A nanobody against the phosphatase domain of an Enterobacterales polynucleotide kinase

A glutamate at the end of a helix was the landmark of this site, offering a carboxylate for hydrogen bonds amid isoleucines, an alanine and a glycine. The target was a polynucleotide kinase (PNKP) phosphatase domain-containing protein from Enterobacterales, possibly a single domain of it, and the binder was a nanobody. All structures and binding effects described here were computed, and however plausible, they remain unmeasured predictions.

Target sequence: MQKAIIFDLDGTLANIESRRAYLTNNPKDWEGFFQGIIHDKPNQPVITLYKIIANDKDHKMIIVSGRPDKYKNESIAWLKKHGISYDFLYMRKHGDRRADYLIKREILNGIIAEGIEVTLTIDDRNSVVQMWREHGITCLQCADGDF

Starting nanobody: QVQLQESGGGLVQAGGSLRLSCAASGSTSIIFLMGWYRQAPGKEREFVAGIGIIGTTKYADSVKGRFTISRDNAKNTVYLQMNSLKPEDTAVYYCAVATSVNLRRGLFSTSSMNYWGQGTQVTVSS

The predicted pose of the binder on its target:
């Protein structure tokens, strides 16, 4: 059975510290949050883990992001700049305003249906971490995710 | 609403080849499954080939080794390369896609596919 490991992008591979304030607003300022992504610094400890796993070549490397796909080209460029190769990149379709965990659950169901064993996920957002774990998948929560 | 545009059908002699294409447009959801189905006169629609979002392929036994399915995710387009065609491959070929996956259904069952093309005729003469 083909194995895979899923990494989140924001707050996992990319450092979102400069954008965190947008998510403490009530209501949360998602437009400001996404408009700031071009300035993200790499989260080097997580990228180091990513590259070690990818070098083993035992797993498909899958990046699943709640970013709208209107930022796809910028996201691909950012990943290339930081030396992050991937087998698959899945993003929220532009205009899909559902919660992040619902989008990622749909993607997971598609991956599982193709007979792929997801052995590990790396994510930061509490609701998404809970969703991974509810599917019986080990999730390494790499940062505080109460947002 | 997803709209599917098939092309590439036609008349070919036995042993020949054809390449079908189907472009999906208008989707506001990820297209997880893409597939080809066919229906000969007087017969039920049957599965031919399917491909998932990560590239997993499945083929009907009758076409294995002769047909190859592929997809271009950037273009939301699925292709069917049909080689070594036989008269029994004569049918209307339908493109279908799924924008969600129900794990309780067969991966490429007709009930799993929620958008269908209008079909393209493939005729293989002896």
């Amino acid at each position: 059975m083909q194995k895979a490991i899923i990494f989140d992008l924001d707050g996992t591979l990319a450092n979102i510290e400069s954008r965190r304030a947008y998510l403490t607003n009530n209501p949360k300022d998602w437009e400001g949050f996404f408009q700031g992504i071009i300035h993200d610094k790499p989260n080097q400890p997580v990228i180091t883990l990513y590259k070690i796993i990818a070098n083993d070549k035992d797993h498909k490397m899958i990046i699943v992001s709640g970013r709208p796909d209107k930022y796809k080209n910028e996201s691909i460029a950012w990943l290339k700049k930081h030396g992050i190769s991937y087998d698959f990149l899945y993003m929220r379709k532009h205009g899909d305003r559902r919660a992040d965990y619902l989008i990622k659950r749909e993607i997971l169901n598609g991956i599982i249906a193709e007979g792929i064993e997801v052995t590990l996920t790396i994510d930061d957002r509490n609701s998404v971490v809970q969703m991974w774990r509810e599917h019986g998948i080990t999730c390494l929560q790499c940062a505080d995710g109460d947002f | 609403q997803v709209q599917l545009q098939e092309s590439g059908g036609g008349l070919v002699q036995a042993g020949g080849s054809l390449r079908l294409s189907c472009a999906a447009s208008g989707s506001t959801s990820i297209i997880f499954l893409m597939g080809w189905y066919r229906q000969a006169p007087g017969k039920e629609r049957e599965f031919v080939a399917g491909i998932g979002i990560i590239g997993t392929t499945k083929y009907a036994d009758s076409v294995k080794g002769r047909f190859t399915i592929s997809r271009d995710n950037a273009k939301n387009t699925v292709y069917l390369q049909m080689n070594s065609l036989k008269p029994e491959d004569t049918a209307v070929y339908y493109c279908a896609v799924a924008t969600s996956v129900n794990l309780r259904r067969g991966l490429f069952s007709t009930s799993s596919m929620n958008y269908w093309g209008q079909g393209t005729q493939v005729t293989v003469s002896s």

Residues are numbered sequentially along each chain, without an antibody numbering scheme. The glutamate, target Glu114, closed a helical stretch running from Glu106, with Tyr90 on a nearby strand. In the starting model, the nanobody's CDR2 loop hydrogen-bonded to Glu114 through Ile53, Ile54 and Thr56, while CDR1 and CDR3 rested against the helix. Each candidate carried one swap in the nanobody and was compared with the best design so far.

The first candidate changed Leu107 to Gly in CDR3, removing a side chain that lay against target Ala113. Predicted affinity was essentially unchanged, and the starting design was kept. The glycine made a backbone-to-backbone hydrogen bond with Ala113, and binder Val101 also reached that residue. Together with small rearrangements in the other loops, this may have offset the lost leucine.

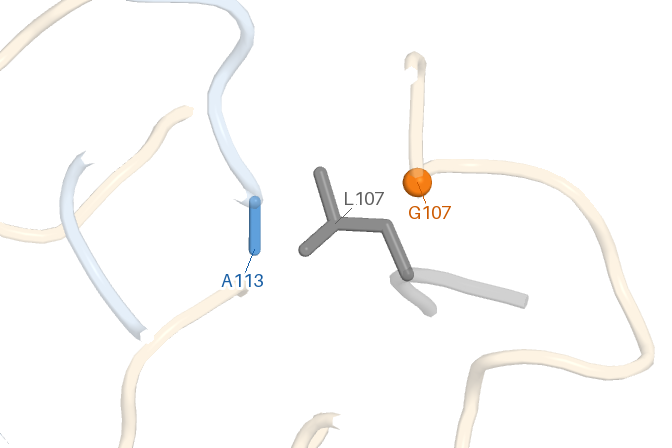
Leu107 to Gly beside target Ala113, with the old side chain in gray, the new residue in orange and the target in blue. Throughout, dashed lines are the polar contacts of just the one model drawn; the description keeps to bonds found in a majority of the models.

In CDR1, Phe32 to Ser replaced a ring that covered target Glu106, Ile107 and Gly110. This candidate underperformed severely in silico. No reliable binding pose emerged. A glycine leaves an open patch on a helix, which a broad ring can cover and a small polar serine probably could not.

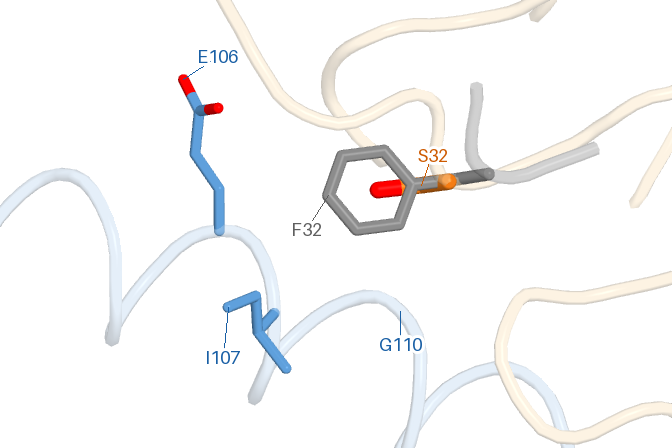
Phe32 to Ser, with target Glu106, Ile107 and Gly110.

Ile53 to Ser altered a CDR2 residue that touched target Tyr90 and bonded to Glu114 through its backbone. Predicted affinity fell sharply, and the nanobody could not be placed with confidence. Serine has the same backbone groups, so the likely loss was the nonpolar side chain and its support for the loop.

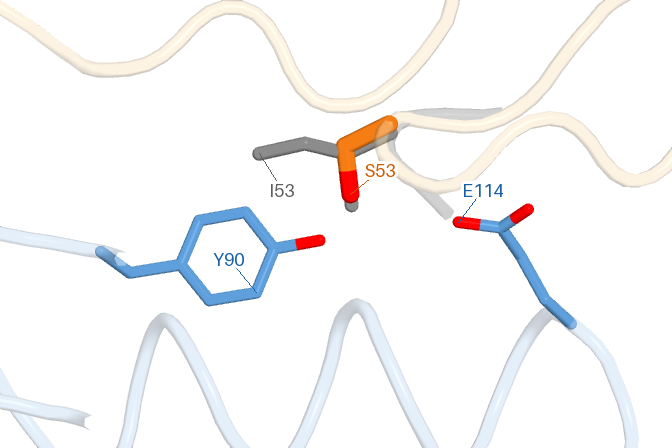
Ile53 to Ser, laid onto the earlier design's pose, with target Tyr90 and Glu114.

Next door, Ile54 to Tyr exchanged a side chain that met target Phe88, Tyr90, Glu114 and Ile116. The candidate outperformed the starting design in silico and became the best design so far. The tyrosine lay against Tyr90, Gly110, Ile111 and Glu114, keeping the backbone bond to Glu114, and the whole pose shifted. In CDR1, Ile30 and Phe32 left target Ile107 and gained Glu106 and Asn109, respectively, while Leu33 reached Ala113. Binder Ile53 lost touch with Tyr90. The flat ring seemed to suit the space between helix and strand, although the reseating of CDR1 may have contributed too.

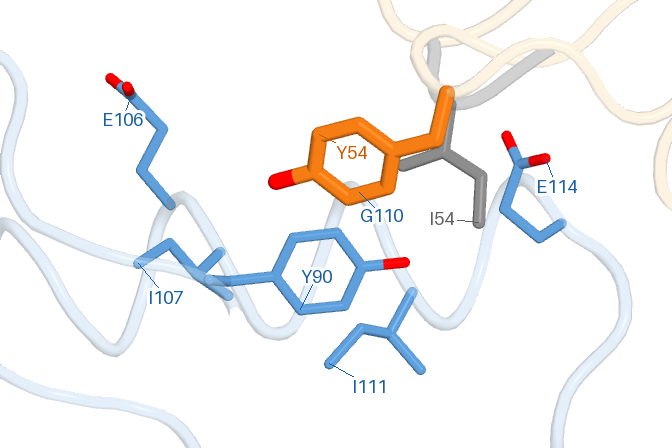
Ile54 to Tyr, with the old binder laid onto the new pose, among target Tyr90, Glu106, Ile107, Gly110, Ile111 and Glu114.

With Tyr54 in place, Phe32 to His changed the ring that now spanned target Glu106, Asn109 and Gly110. A large decrease in predicted affinity followed, with no dependable pose. Histidine is aromatic but smaller and more polar, which suggested that this patch needed a hydrophobic face as well as a flat one.

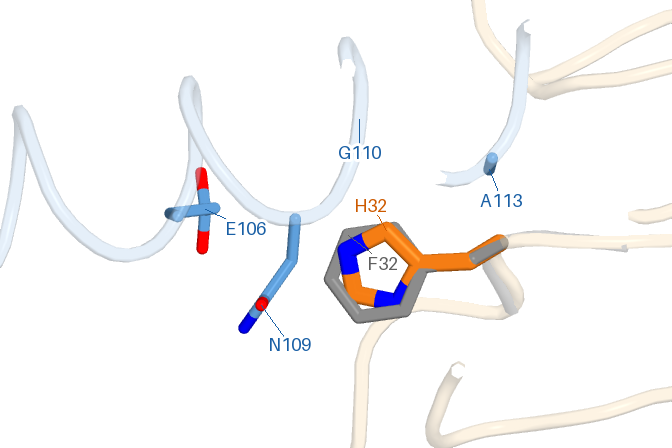
Phe32 to His, with target Glu106, Asn109, Gly110 and Ala113.

Gly52 to Ser added a side chain where CDR2 had only grazed target Ala113 and Glu114. In silico, the candidate underperformed by a wide margin. The serine did touch Ala113 and hydrogen-bond to Glu114, but binder Ile53 lost both its contact with Gly110 and its backbone bond to Glu114, and Tyr54 left Ile111. The new bond apparently came at the cost of displacing the loop.

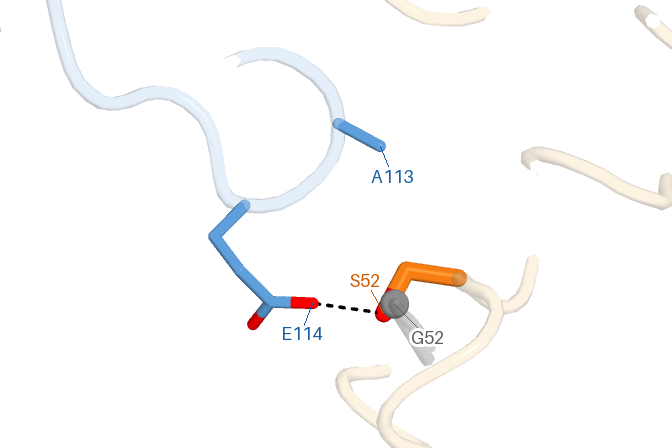
Gly52 to Ser, with target Ala113 and Glu114.

Ile30 to Asp put an acid in place of the CDR1 residue resting on target Glu106. Predicted affinity decreased steeply. The aspartate sat close to the glutamate, so a nonpolar contact had been traded for probable repulsion between negative charges.

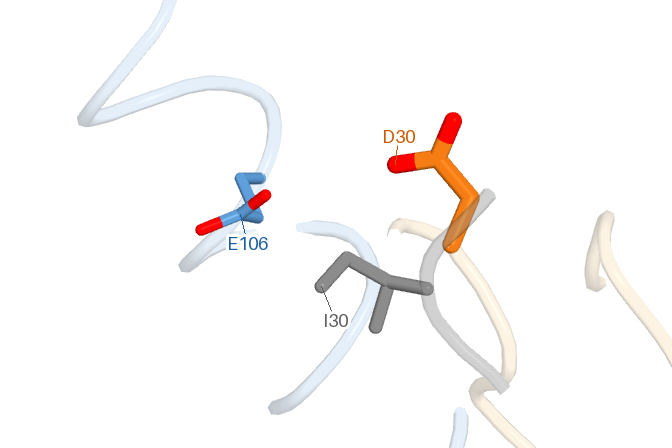
Ile30 to Asp, with target Glu106.

Further along CDR2, Lys58 to Phe replaced a residue with no consistent target contact. Predicted affinity increased, and this candidate, carrying Tyr54 and Phe58, became the best design so far. The ring settled against target Glu114. A lysine might seem the natural partner for a glutamate, but this one had formed no lasting salt bridge. The stiffer phenylalanine probably helped by covering the glutamate's nonpolar portion.

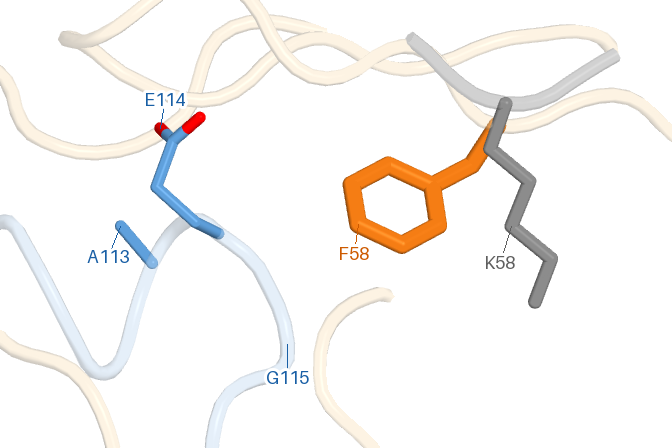
Lys58 to Phe, with target Ala113, Glu114 and Gly115.

Tyr54 to Glu exchanged the ring lying against target Tyr90, Gly110, Ile111 and Glu114 for an acid. The result underperformed heavily in silico. Of those partners only Glu114 remained, backbone bond included. Binder Ile53 also left Gly110, and the CDR3 contacts rearranged. A charged side chain was presumably a poor match for a largely nonpolar recess bordered by another acid.

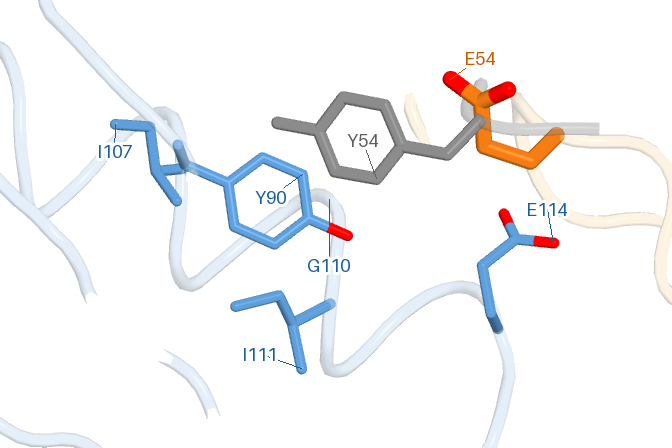
Tyr54 to Glu, with target Tyr90, Ile107, Gly110, Ile111 and Glu114.

In CDR3, Leu103 to Tyr enlarged a residue that touched target Met1, Ile112 and Glu117. Predicted affinity held about level, so leucine stayed. The tyrosine lay against Ile112, Ile116 and Glu117 and hydrogen-bonded to the backbone of Ile116 and Val118, while binder Val101 lost Ala113. Gains and losses may have cancelled, particularly since new hydrogen bonds often just replace bonds to water.

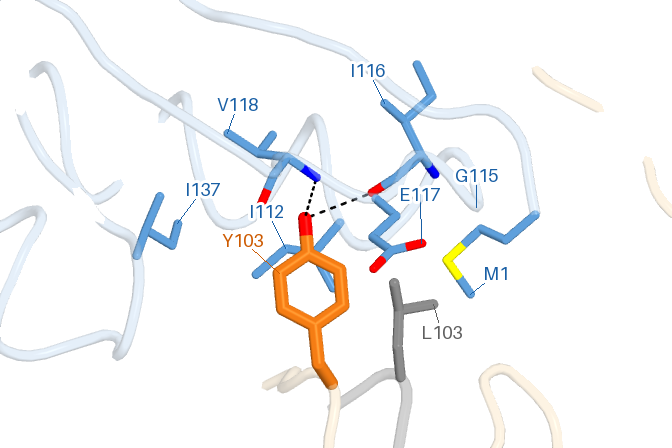
Leu103 to Tyr, with target Met1, Ile112, Ile116, Glu117 and Val118.

Phe32 to Ile put a branched aliphatic side chain in place of the ring over target Glu106, Asn109 and Gly110. This candidate greatly underperformed the best design so far in silico. Isoleucine kept Asn109 and Gly110 but did not reach Glu106. Taken with serine and histidine, it implied that the position needed phenylalanine's breadth and hydrophobicity together.

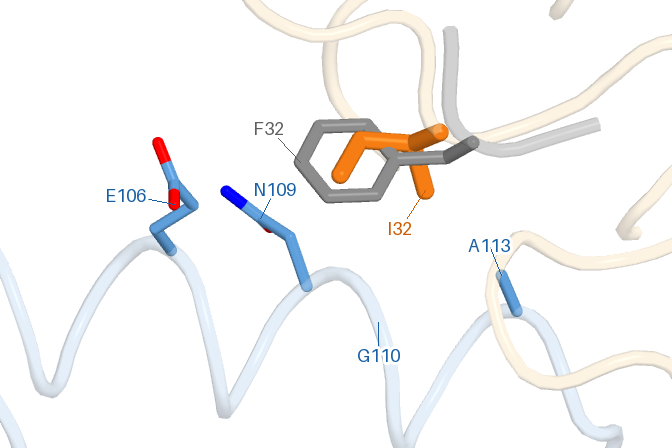
Phe32 to Ile, with target Glu106, Asn109, Gly110 and Ala113.

Ile30 to Tyr brought a larger residue to the CDR1 contact with target Glu106. Predicted affinity decreased, though less than it had with aspartate. The tyrosine still rested on Glu106, so the contacts did not explain the loss.

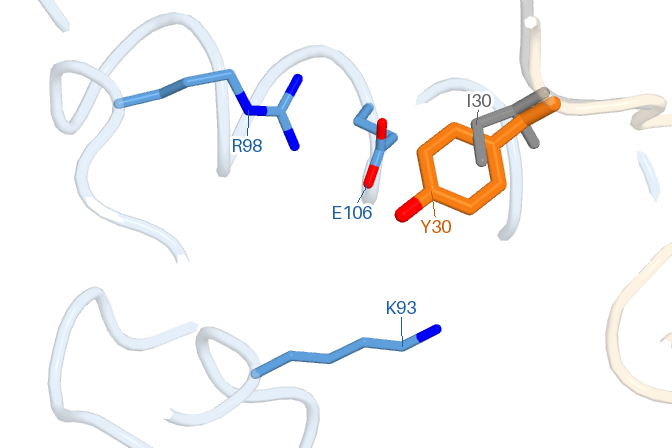
Ile30 to Tyr, with target Lys93, Arg98 and Glu106.

Ile53 to Val shortened the side chain that now lay on target Gly110, at a position whose backbone bonded to Glu114. The two designs performed about equally in silico, and isoleucine was retained. Valine preserved both interactions. Set beside the earlier serine swap, this suggested that a branched nonpolar side chain mattered more than its exact length.

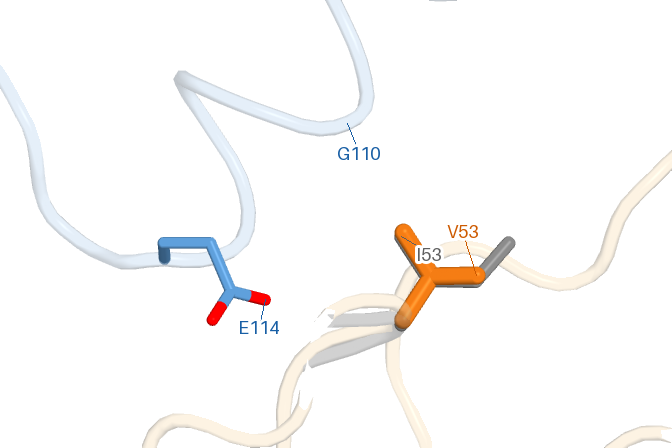
Ile53 to Val, with target Gly110 and Glu114.

Gly52 to Trp introduced the largest side chain at the point where CDR2 brushed target Ala113 and Glu114. Predicted affinity dropped drastically. The modelling found no convincing pose, most likely because the indole had no room between loop and helix.

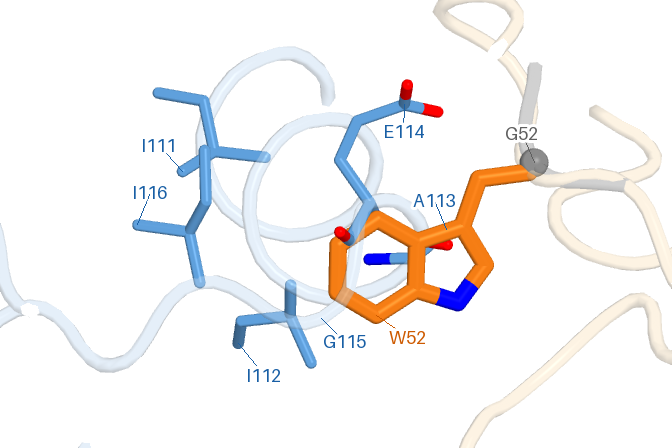
Gly52 to Trp, laid onto the earlier design's pose, with the target stretch from Ile111 to Ile116.

Gly52 to Val placed a much smaller nonpolar group at the same light contact with target Ala113 and Glu114. It too underperformed badly in silico and yielded no trustworthy pose. Polar, bulky and compact replacements had all been costly, pointing to a need for glycine's lack of a side chain, or perhaps for its backbone freedom.

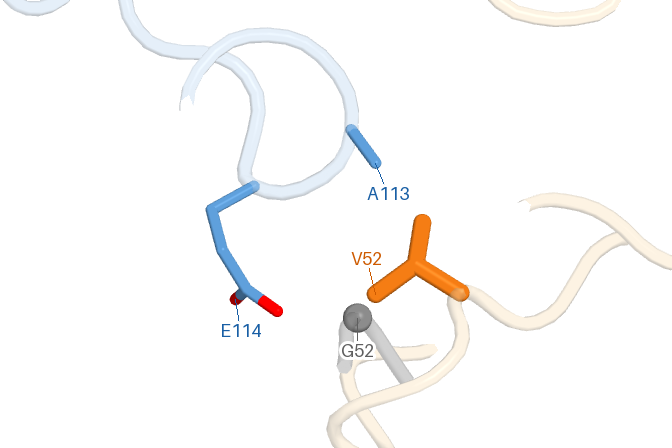
Gly52 to Val, with target Ala113 and Glu114.

Phe58 to Leu substituted an aliphatic group for the ring resting on target Glu114. The swap lowered predicted affinity. Like the original lysine, leucine made no persistent contact with the target, so the benefit of phenylalanine seemed to depend on its reach and flat shape.

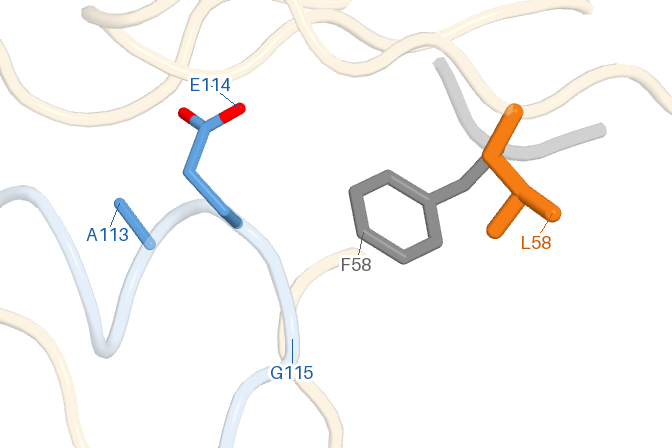
Phe58 to Leu, with target Ala113, Glu114 and Gly115.

Tyr54 to Ile restored the starting residue, now alongside Phe58, in place of the ring touching target Tyr90, Gly110, Ile111 and Glu114. Predicted affinity decreased greatly. Isoleucine met Phe88, Ile111, Glu114 and Ile116, and the pose shifted. Binder Ile30 and Phe32 returned to target Ile107 and gave up Glu106 and Asn109, while Leu33 lost Ala113. This reversal supported the idea that the tyrosine set the seating of CDR1.

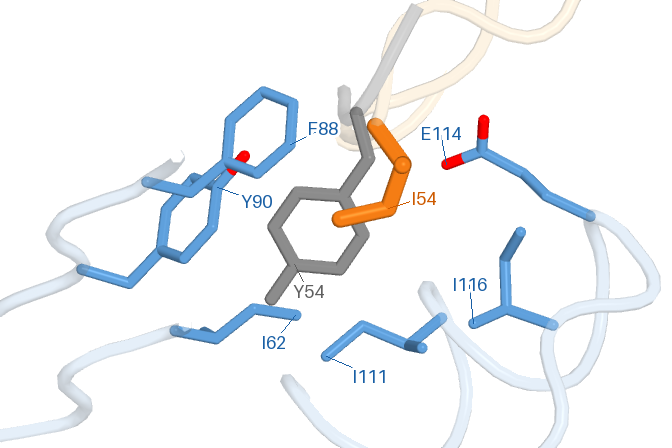
Tyr54 to Ile, with the old binder laid onto the new pose, among target Ile62, Phe88, Tyr90, Ile111, Glu114 and Ile116.

Tyr54 to Leu put a differently branched side chain in the same place, between target Tyr90 and the helix residues Gly110, Ile111 and Glu114. The candidate underperformed in silico, though less severely than the isoleucine version. Leucine touched Phe88, Tyr90, Ile111, Glu114 and Ile116 but missed Gly110, and CDR1 slid back toward Ile107. Reaching additional hydrophobic residues apparently did not make up for losing the pose that tyrosine supported.

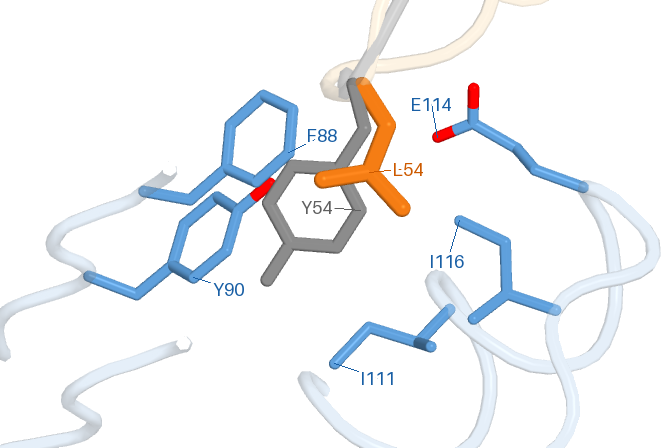
Tyr54 to Leu, with the old binder laid onto the new pose, among target Phe88, Tyr90, Ile111, Glu114 and Ile116.

The best design overall carried two swaps, Ile54 to Tyr and Lys58 to Phe. It far outperformed the starting nanobody in silico, and its interface was predicted with confidence.

Final nanobody: QVQLQESGGGLVQAGGSLRLSCAASGSTSIIFLMGWYRQAPGKEREFVAGIGIYGTTFYADSVKGRFTISRDNAKNTVYLQMNSLKPEDTAVYYCAVATSVNLRRGLFSTSSMNYWGQGTQVTVSS

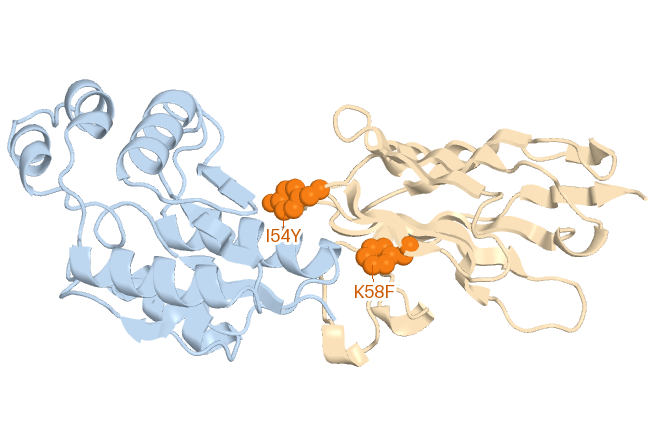
The whole final complex, with the target in pale blue, the binder in pale orange and the side chains that differ from the start as orange spheres.

The predictions favored a binder that held target Glu114 in CDR2, with backbone hydrogen bonds from residues 53 to 56, a further bond from Thr56 and the ring of Phe58 alongside. They favored glycine at binder position 52, a branched nonpolar residue at 53, and tyrosine at 54 between target Tyr90 and the helix. In CDR1, the preferred residues were phenylalanine at 32, over target Gly110, and isoleucine at 30, against Glu106. CDR3 contacted the target around Ile112 and Ala113 and was more tolerant, accepting tyrosine at 103 or glycine at 107 without predicted gain. The changes to avoid, by these predictions, were acids at 30 or 54, a side chain at 52, serine at 53, and smaller replacements for the rings at 32, 54 and 58.